The target was the bacterial AbiEi antitoxin C-terminal domain-containing protein.

Target sequence: MNAAIALSRLRRLGTPVFTTADGRALFRGTTAGASQTLAALARHGLVVPLRRGLWSLDVEVDPLLLPEHLSAPSPSYVSLQTALYRRGVIEQIPSTIYAVTLGKTKRYHTSVGDYSLHRVAPELFGGFEIVAGGVKLATAEKALADVAYLSGGKSRLFAALPEIELPAGFSLPEARGWLARIPSKRHRTLAERWFEQWVRPHVKARGRRAR

Starting minibinder sequence: MSKKKELKAFQILQKLYIEVLRLIDKGDKDKANKAFRKFLKLYLKFINNGISDAFAPYFNLMARRLLNFAEEFLDGDDDDDFDFDELFDFLFRR

Folding the sequences together gives this model.
Amino acid sequence: MNAAIALSRLRRLGTPVFTTADGRALFRGTTAGASQTLAALARHGLVVPLRRGLWSLDVEVDPLLLPEHLSAPSPSYVSLQTALYRRGVIEQIPSTIYAVTLGKTKRYHTSVGDYSLHRVAPELFGGFEIVAGGVKLATAEKALADVAYLSGGKSRLFAALPEIELPAGFSLPEARGWLARIPSKRHRTLAERWFEQWVRPHVKARGRRAR
Amino acid sequence: MSKKKELKAFQILQKLYIEVLRLIDKGDKDKANKAFRKFLKLYLKFINNGISDAFAPYFNLMARRLLNFAEEFLDGDDDDDFDFDELFDFLFRR
């Protein structure tokens, strides 16, 4: 395929980050042909390789845009410690970008950072906004619920929280609503206990018992 | 459409997107095709009623990826309300 035509089709994505499979669909060819075309575009500096099978149209891409493309076609959003930092709940900048996914729990290494994707039950998928730059970012309530959901696992990454400050307008009913969706009763009880231990004490200014 | 309303529309559509992926993983071709057609009807409804340029790429991304992922499951024998060549041209031609 002609490079100018390929680049023109890629620009129709409307998003800077894409997979080789996205390119294959736009080129209407084989995966091998799409890989060759994208590699040629990359040699000319027209696309940027982020890792095997992942590309950017932009030289400077926000690393928080990558999780949904790393797990494609399974959806993902930025959550956990990364969302807590971005929402001002914690002050410590995570060295790894944390996301929630319906794909596999998996770590990824890219030219723009390291990623840790964590699978949740489909009932727990959501509670994010699309914020500036197109990043899918969990709310403070959902990021804390996601940590609570994962806290009972074998990984110590989610066993405790650093010092937290809840944002103004934090909704205890919303956070508890997410925890109530956990399908397993045992898992739900453990996640709710974690939440009451690590999060609830910080809701002093708004100790509401709404609904 | 306001930002909150567009986010809600995106979330409704994403729920269907997830259901299609689940049904494909389960191997239920008939239900996956029915869910996929429901996704496309709702996607087209939102697009035709006007989604902002800020949100349209995310709606289109779901549609493109689902169409690519479900391609092998689109070979059903039932009559279809959709012209998939026209839909593919809409999603990828422009």
């Amino acid at each position: 395929m002609n490079a100018a035509i390929a680049l023109s089709r890629l620009r129709r994505l409307g998003t800077p980050v894409f997979t080789t499979a996205d390119g294959r669909a736009l080129f209407r060819g084989t995966t091998a042909g799409a890989s060759q075309t994208l590699a040629a575009l990359a040699r000319h500096g027209l696309v940027v390789p982020l890792r095997r099978g992942l590309w950017s149209l932009d030289v400077e891409v926000d690393p928080l845009l990558l999780p949904e493309h790393l797990s494609a076609p399974s959806p993902s959003y930025v959550s956990l410690q990364t969302a807590l930092y971005r929402r001002g709940v914690i002050e410590q900048i995570p060295s790894t970008i944390y996301a929630v996914t319906l794909g596999k729990t998996k770590r990824y290494h890219t030219s723009v950072g390291d990623y840790s994707l964590h699978r949740v039950a489909p009932e727990l998928f959501g509670g994010f906004e699309i914020v500036a730059g197109g990043v899918k970012l969990a709310t403070a309530e959902k990021a804390l619920a996601d940590v609570a959901y994962l806290s009972g696992g074998k990984s110590r990454l989610f066993a405790a929280l650093p010092e937290i400050e809840l944002p103004a307008g934090f909704s205890l009913p919303e956070a508890r609503g997410w925890l109530a969706r956990i399908p397993s009763k045992r898992h739900r009880t453990l996640a709710e206990r974690w939440f009451e231990q690590w999060v609830r004490p910080h809701v002093k200014a708004r100790g509401r018992r709404a609904r | 459409m306001s930002k909150k309303k567009e986010l809600k529309a995106f979330q409704i559509l994403q729920k269907l997107y997830i259901e299609v992926l689940r049904l494909i993983d389960k191997g239920d071709k008939d239900k996956a095709n029915k869910a996929f057609r429901k996704f496309l009807k709702l996607y087209l409804k939102f697009i035709n009623n006007g989604i902002s340029d800020a949100f349209a790429p995310y709606f289109n991304l779901m549609a493109r990826r689902l169409l690519n992922f479900a391609e092998e499951f689109l070979d059903g024998d039932d009559d279809d309300d959709f012209d998939f060549d026209e839909l593919f041209d809409f999603l990828f031609r422009r």

All structures and binding effects described here were predicted by computation rather than measured.

## Round 1: Y58N

Y58N, in binder helix 3, was expected to reduce affinity greatly. The tyrosine had rested against target I130 and G134, whereas the variant could not be placed reliably on the target. Asparagine is shorter and more polar, so it probably could not cover this patch as the ring had.

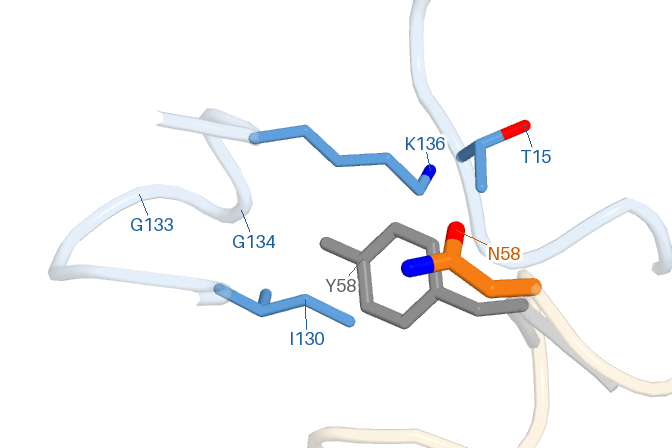
Y58N overlaid on the earlier pose near target I130, G134 and K136, with the old side chain gray, the new one orange and target residues blue. Only one of the repeated predictions is pictured each time, with dashes for its possible hydrogen bonds; the text follows the consensus of the predictions, so the two can differ.

## Round 2: R64S

A large reduction in affinity was also predicted for R64S in helix 3. The arginine had only grazed target R12 and L13, yet no convincing complex emerged with serine. Those light contacts did not explain so large an effect, though serine's weaker preference for helices may have contributed.

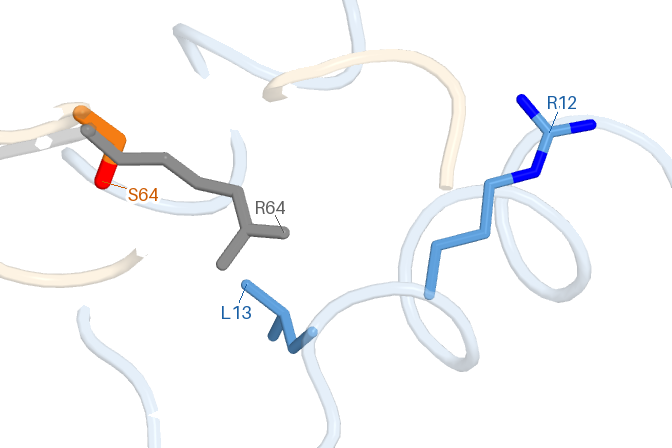
R64S overlaid on the earlier pose, beside target R12 and L13.

## Round 3: L7I+Y17H+R65Y

Together, L7I+Y17H+R65Y were expected to reduce affinity sharply. In binder helix 1, L7 had brushed target F128, E129 and I130, and Y17 had hydrogen-bonded to the backbone of target P73. In helix 3, R65 had formed a salt bridge with target D22, hydrogen-bonded to H69 and leaned on A72. The variant had no dependable pose, and the loss could not be assigned to any one substitution.

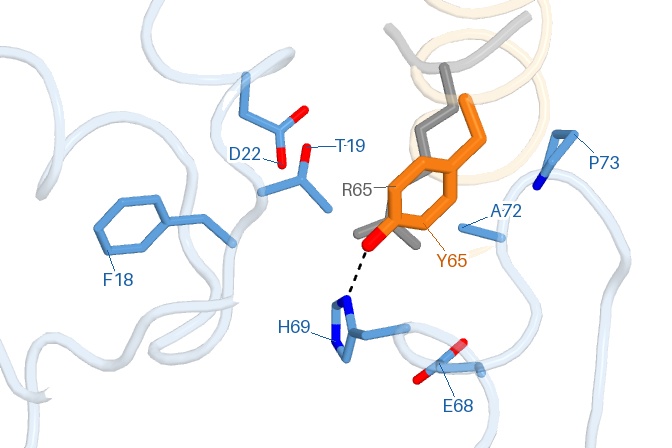
R65Y among target D22, E68, H69, A72 and P73.

## Round 4: L7F+F10R+E71K

L7F+F10R+E71K greatly reduced predicted affinity, leaving no trustworthy bound arrangement. Binder F10, a turn from L7 in helix 1, had lain against target F128 and K136, and E71 in helix 3 had formed a salt bridge with target R24. The new arginine and lysine may each have met a like charge, and phenylalanine added bulk at position 7, but these effects were not separated.

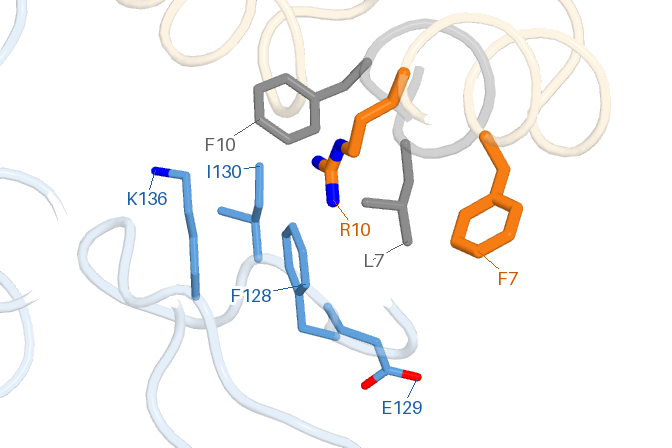
F10R and L7F with target F128, E129, I130 and K136.

## Round 5: R65Y

On its own, R65Y was expected to leave affinity about unchanged, and it was not kept. Tyrosine preserved the hydrogen bond to target H69 and the contact with A72 but gave up the salt bridge to D22. Elsewhere, binder Y58 gained contacts with target E68 and K136, and binder L61 with H69, while contacts with target F125, G14 and R12 were lost.

The D22 salt bridge thus seemed dispensable. The loss in round 3 probably involved L7I, Y17H or an effect of combining the substitutions.

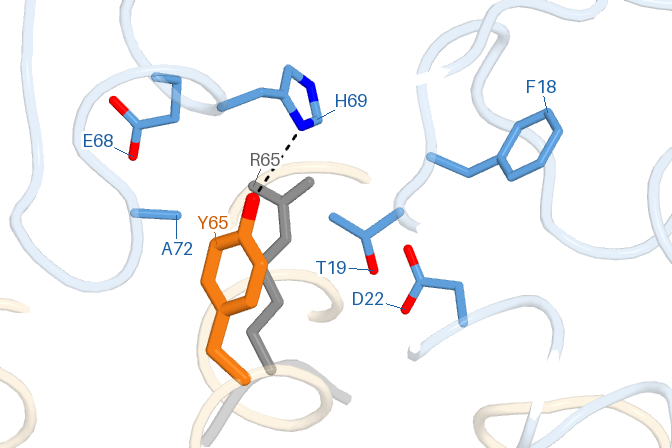
R65Y beside target D22, E68, H69 and A72.

## Round 6: P57M

P57M, in helix 3, was expected to enhance affinity, and the variant became the best design so far. Proline had touched target G14, whereas methionine lay against T15 in the same loop. Binder Y58 also gained contacts with target E68 and K136, and binder L61 with H69. In exchange, binder F10 lost target K136 and binder R65 lost its salt bridge to D22.

Methionine may have helped by reaching farther along the loop, or by restoring the helical backbone hydrogen bond that proline cannot donate. The gains at Y58 and L61 had also appeared in round 5 without benefit, so they were unlikely to be the whole explanation.

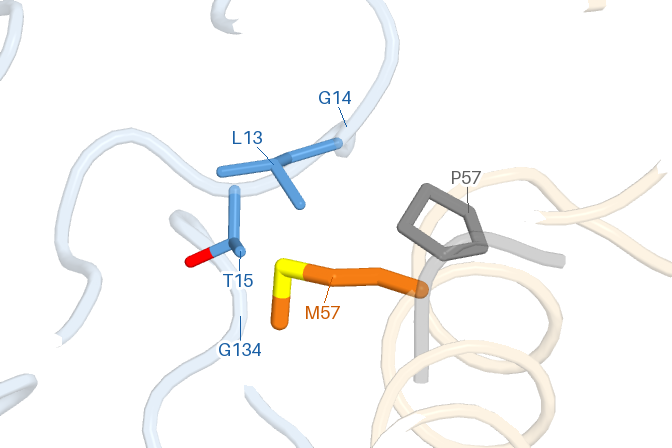
P57M next to target L13, G14, T15 and G134.

## Round 7: R65K

Added to the design carrying P57M, R65K brought a large predicted reduction in affinity. Here the arginine had engaged target E68 through both a salt bridge and a hydrogen bond to its backbone, while resting on A72. Lysine only skimmed A72, and binder Y58 lost contact with E68.

Positive charge alone was apparently insufficient. Since tyrosine had been tolerated in the starting design, the position seemed to suit a large side chain with a flat, hydrogen-bonding end.

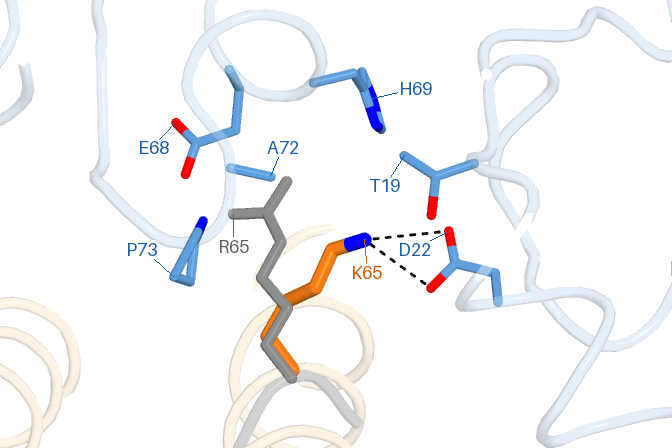
R65K with target D22, E68, H69 and A72.

## Round 8: E6Q+F69L+F88Y

Relative to the best design so far, E6Q+F69L+F88Y was expected to reduce affinity severely. Binder E6 had made no lasting target contact, F69 in helix 3 had sat against target P73, and binder F88 against target A25 and R28. No reliable complex was obtained. Aromatic rings stack well on proline, which made F69L a plausible cause, although it was not tested alone.

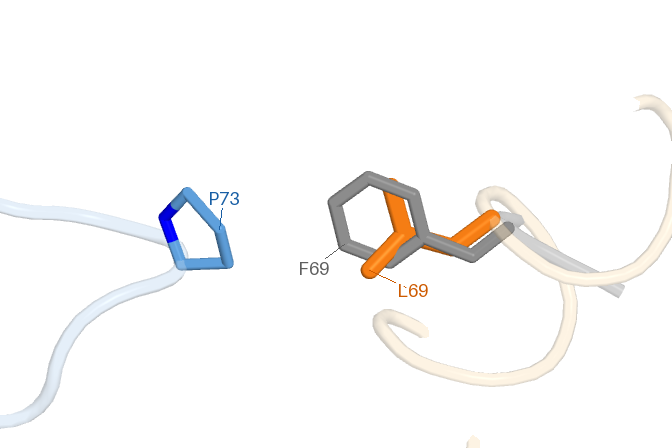
F69L overlaid on the earlier pose at target P73.

## Round 9: I18E

Predicted affinity fell steeply with I18E in helix 1. Isoleucine had nestled against target P75 and L102, but glutamate made only glancing contact with S74. The binder shifted, and its R65 lost both the salt bridge and the hydrogen bond to target E68. A charged group was probably too costly to bury in this nonpolar patch.

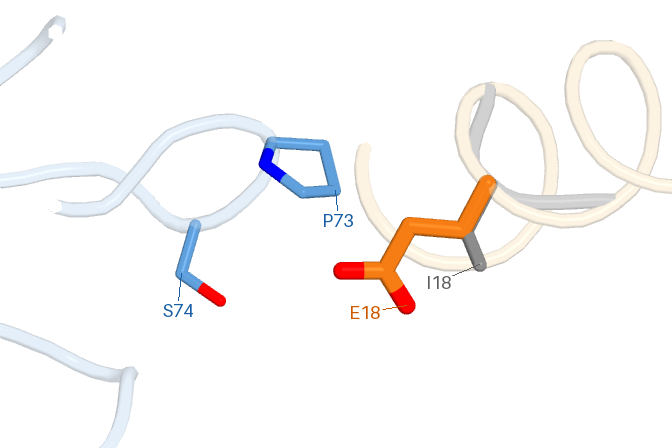
I18E near target P73 and S74, with the earlier binder superimposed on the variant.

## Round 10: Q14V+M57H+L61H

The combination Q14V+M57H+L61H was expected to reduce affinity greatly. In helix 1, binder position 14 moved from target F125 to L102. In helix 3, position 57 moved from target T15 to I130, and position 61 traded its packing against target H69 for a faint touch on E68.

The whole binder settled differently, gaining contacts with target R181, F125 and P75, while its F10, I18 and F55 came away from target F128, L102 and I130, respectively. The new contacts apparently did not compensate, but no single substitution could be blamed.

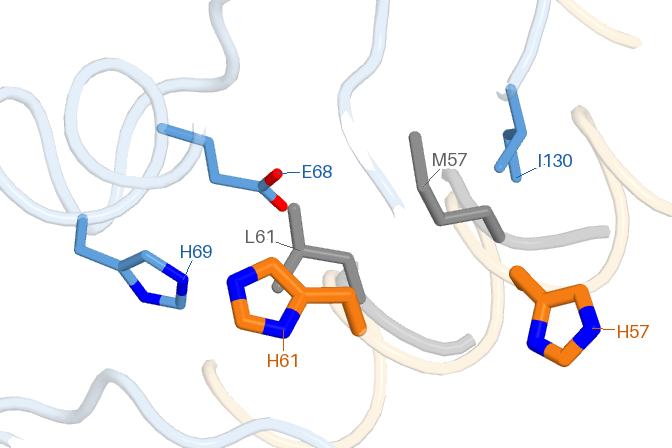
M57H and L61H near target E68, H69 and I130, with the earlier binder superimposed on the variant.

## Round 11: L21M+M57L+F69L

With L21M+M57L+F69L, affinity was again expected to be much reduced. Binder L21 in helix 1 and F69 in helix 3 had both pressed on target P73, and binder M57 on target T15. The variant's placement was too uncertain to reveal new contacts. All three positions stayed hydrophobic, suggesting that shape mattered too. F69L had also been present in round 8, which added suspicion without isolating its effect.

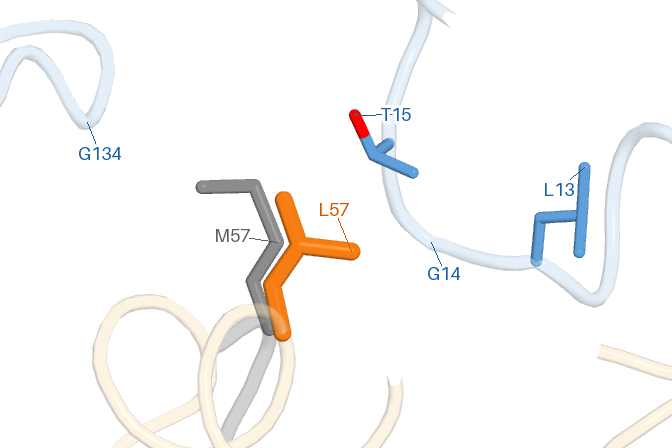
M57L overlaid on the earlier pose near target L13, G14, T15 and G134.

## Round 12: Q14E+N49Q+D89E

Enhanced affinity was predicted for Q14E+N49Q+D89E, and all three joined P57M in the best design so far. Binder Q14 had lain against target F125, whereas glutamate formed a salt bridge with target K136, despite sitting near the like charge of target E68. Binder positions 49 in helix 2 and 89 in helix 4 had no persistent target contact immediately before or after the change. The salt bridge was the most visible explanation, although the gain belonged to the set.

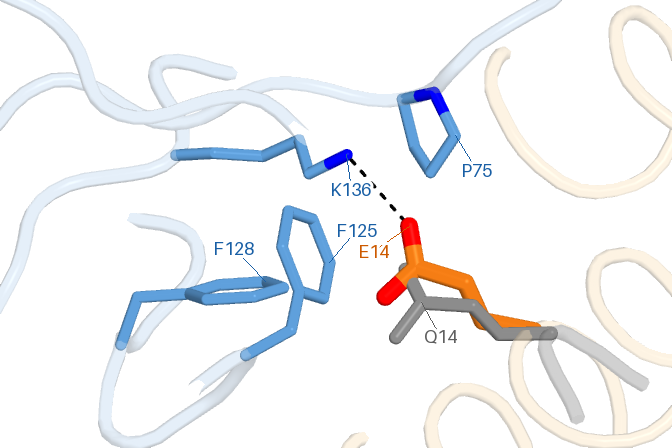
Q14E among target P75, F125, F128 and K136.

## Round 13: E14D

Shortening the new glutamate with E14D was expected to reduce affinity sharply. Aspartate lost the salt bridge to target K136 and scarcely reached F125 and F128. New contacts from binder R64 to target T15 and from binder R65 to target E68 did not make up the difference. Because the charge was unchanged, the result suggested that glutamate's extra methylene was needed to reach the lysine.

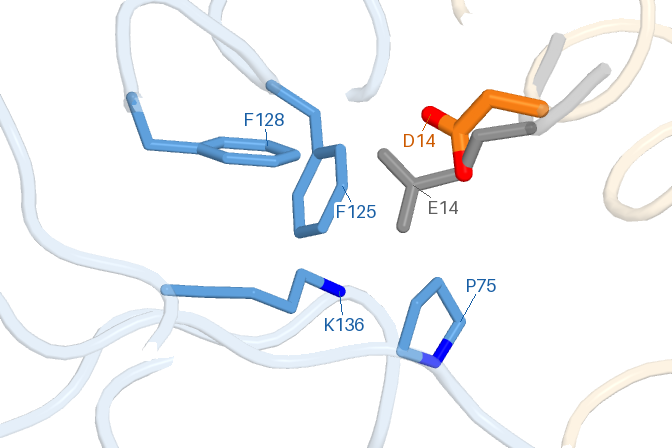
E14D with target P75, F125, F128 and K136.

## Round 14: F55R

F55R, in helix 3, was expected to reduce affinity. Both side chains lay against target I130, and binder E14 was no longer close to the like charge of target E68, so the contacts did not readily explain the loss. A phenyl ring may simply have been a better partner for isoleucine than a flexible, charged side chain.

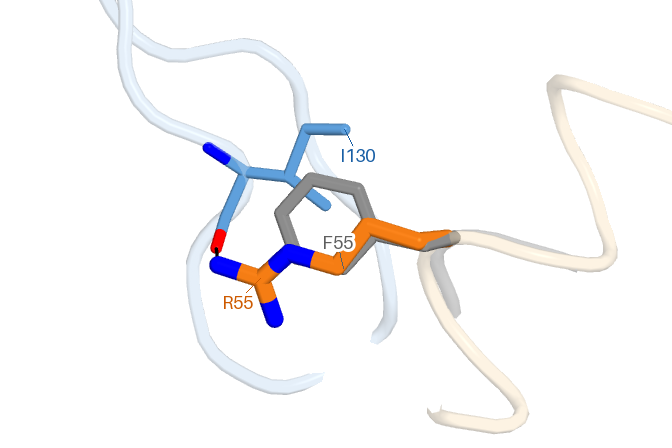
F55R beside target I130.

## Round 15: L7Q

No appreciable change in affinity was predicted for L7Q in helix 1, and it was not carried forward. Leucine had lightly touched target F128, while glutamine lay against E129 and hydrogen-bonded to the backbone of I130. That bond may only have repaid the cost of taking the amide out of water.

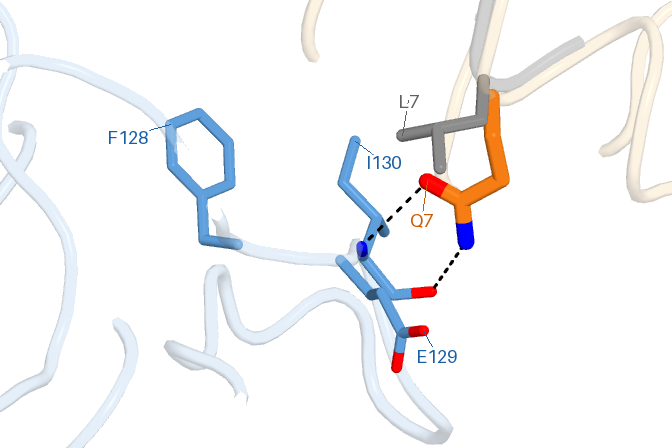
L7Q alongside target F128, E129 and I130.

## Final design

The best design overall came from round 12 and carried Q14E+N49Q+P57M+D89E. Its modelled interface was confident, and the substitutions together were expected to enhance affinity greatly over the start.

Final sequence: MSKKKELKAFQILEKLYIEVLRLIDKGDKDKANKAFRKFLKLYLKFINQGISDAFAMYFNLMARRLLNFAEEFLDGDDDDDFDFDELFEFLFRR

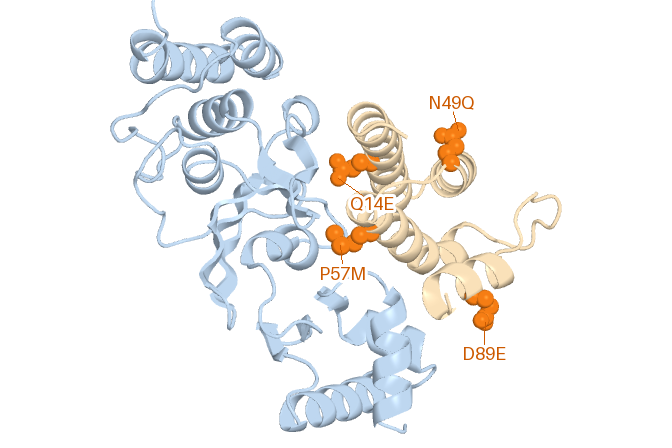
The final complex, with the target pale blue, the binder pale orange and side chains that differ from the start as orange spheres.

## What the predictions favored

The predictions favored a largely nonpolar face on binder helices 1 and 3. Aromatic F10, F55 and Y58 covered the target strands around F128, I130 and G134, and hydrophobic I18 met target P75, L102 and F125. Binder Y17, L21 and F69 gathered around target P73, although they were changed only in combinations. Binder L61 against target H69 and binder F92 against target A25 and L26 extended the surface.

At binder position 57, methionine was preferred to proline. Position 14 appeared to suit an acid long enough to reach target K136, and position 64 favored arginine, which in the final model hydrogen-bonded to the backbone of target L13. Position 65 suited arginine near target E68, with tyrosine tolerated in the starting design, while position 7 accepted either leucine or glutamine.

The predictions argued against charges at the nonpolar contacts (I18E, F55R) and against small polar replacements for large side chains (Y58N, R64S). They also disfavored keeping a charge while changing its reach or shape: R65K and E14D looked conservative, yet each was expected to reduce affinity greatly.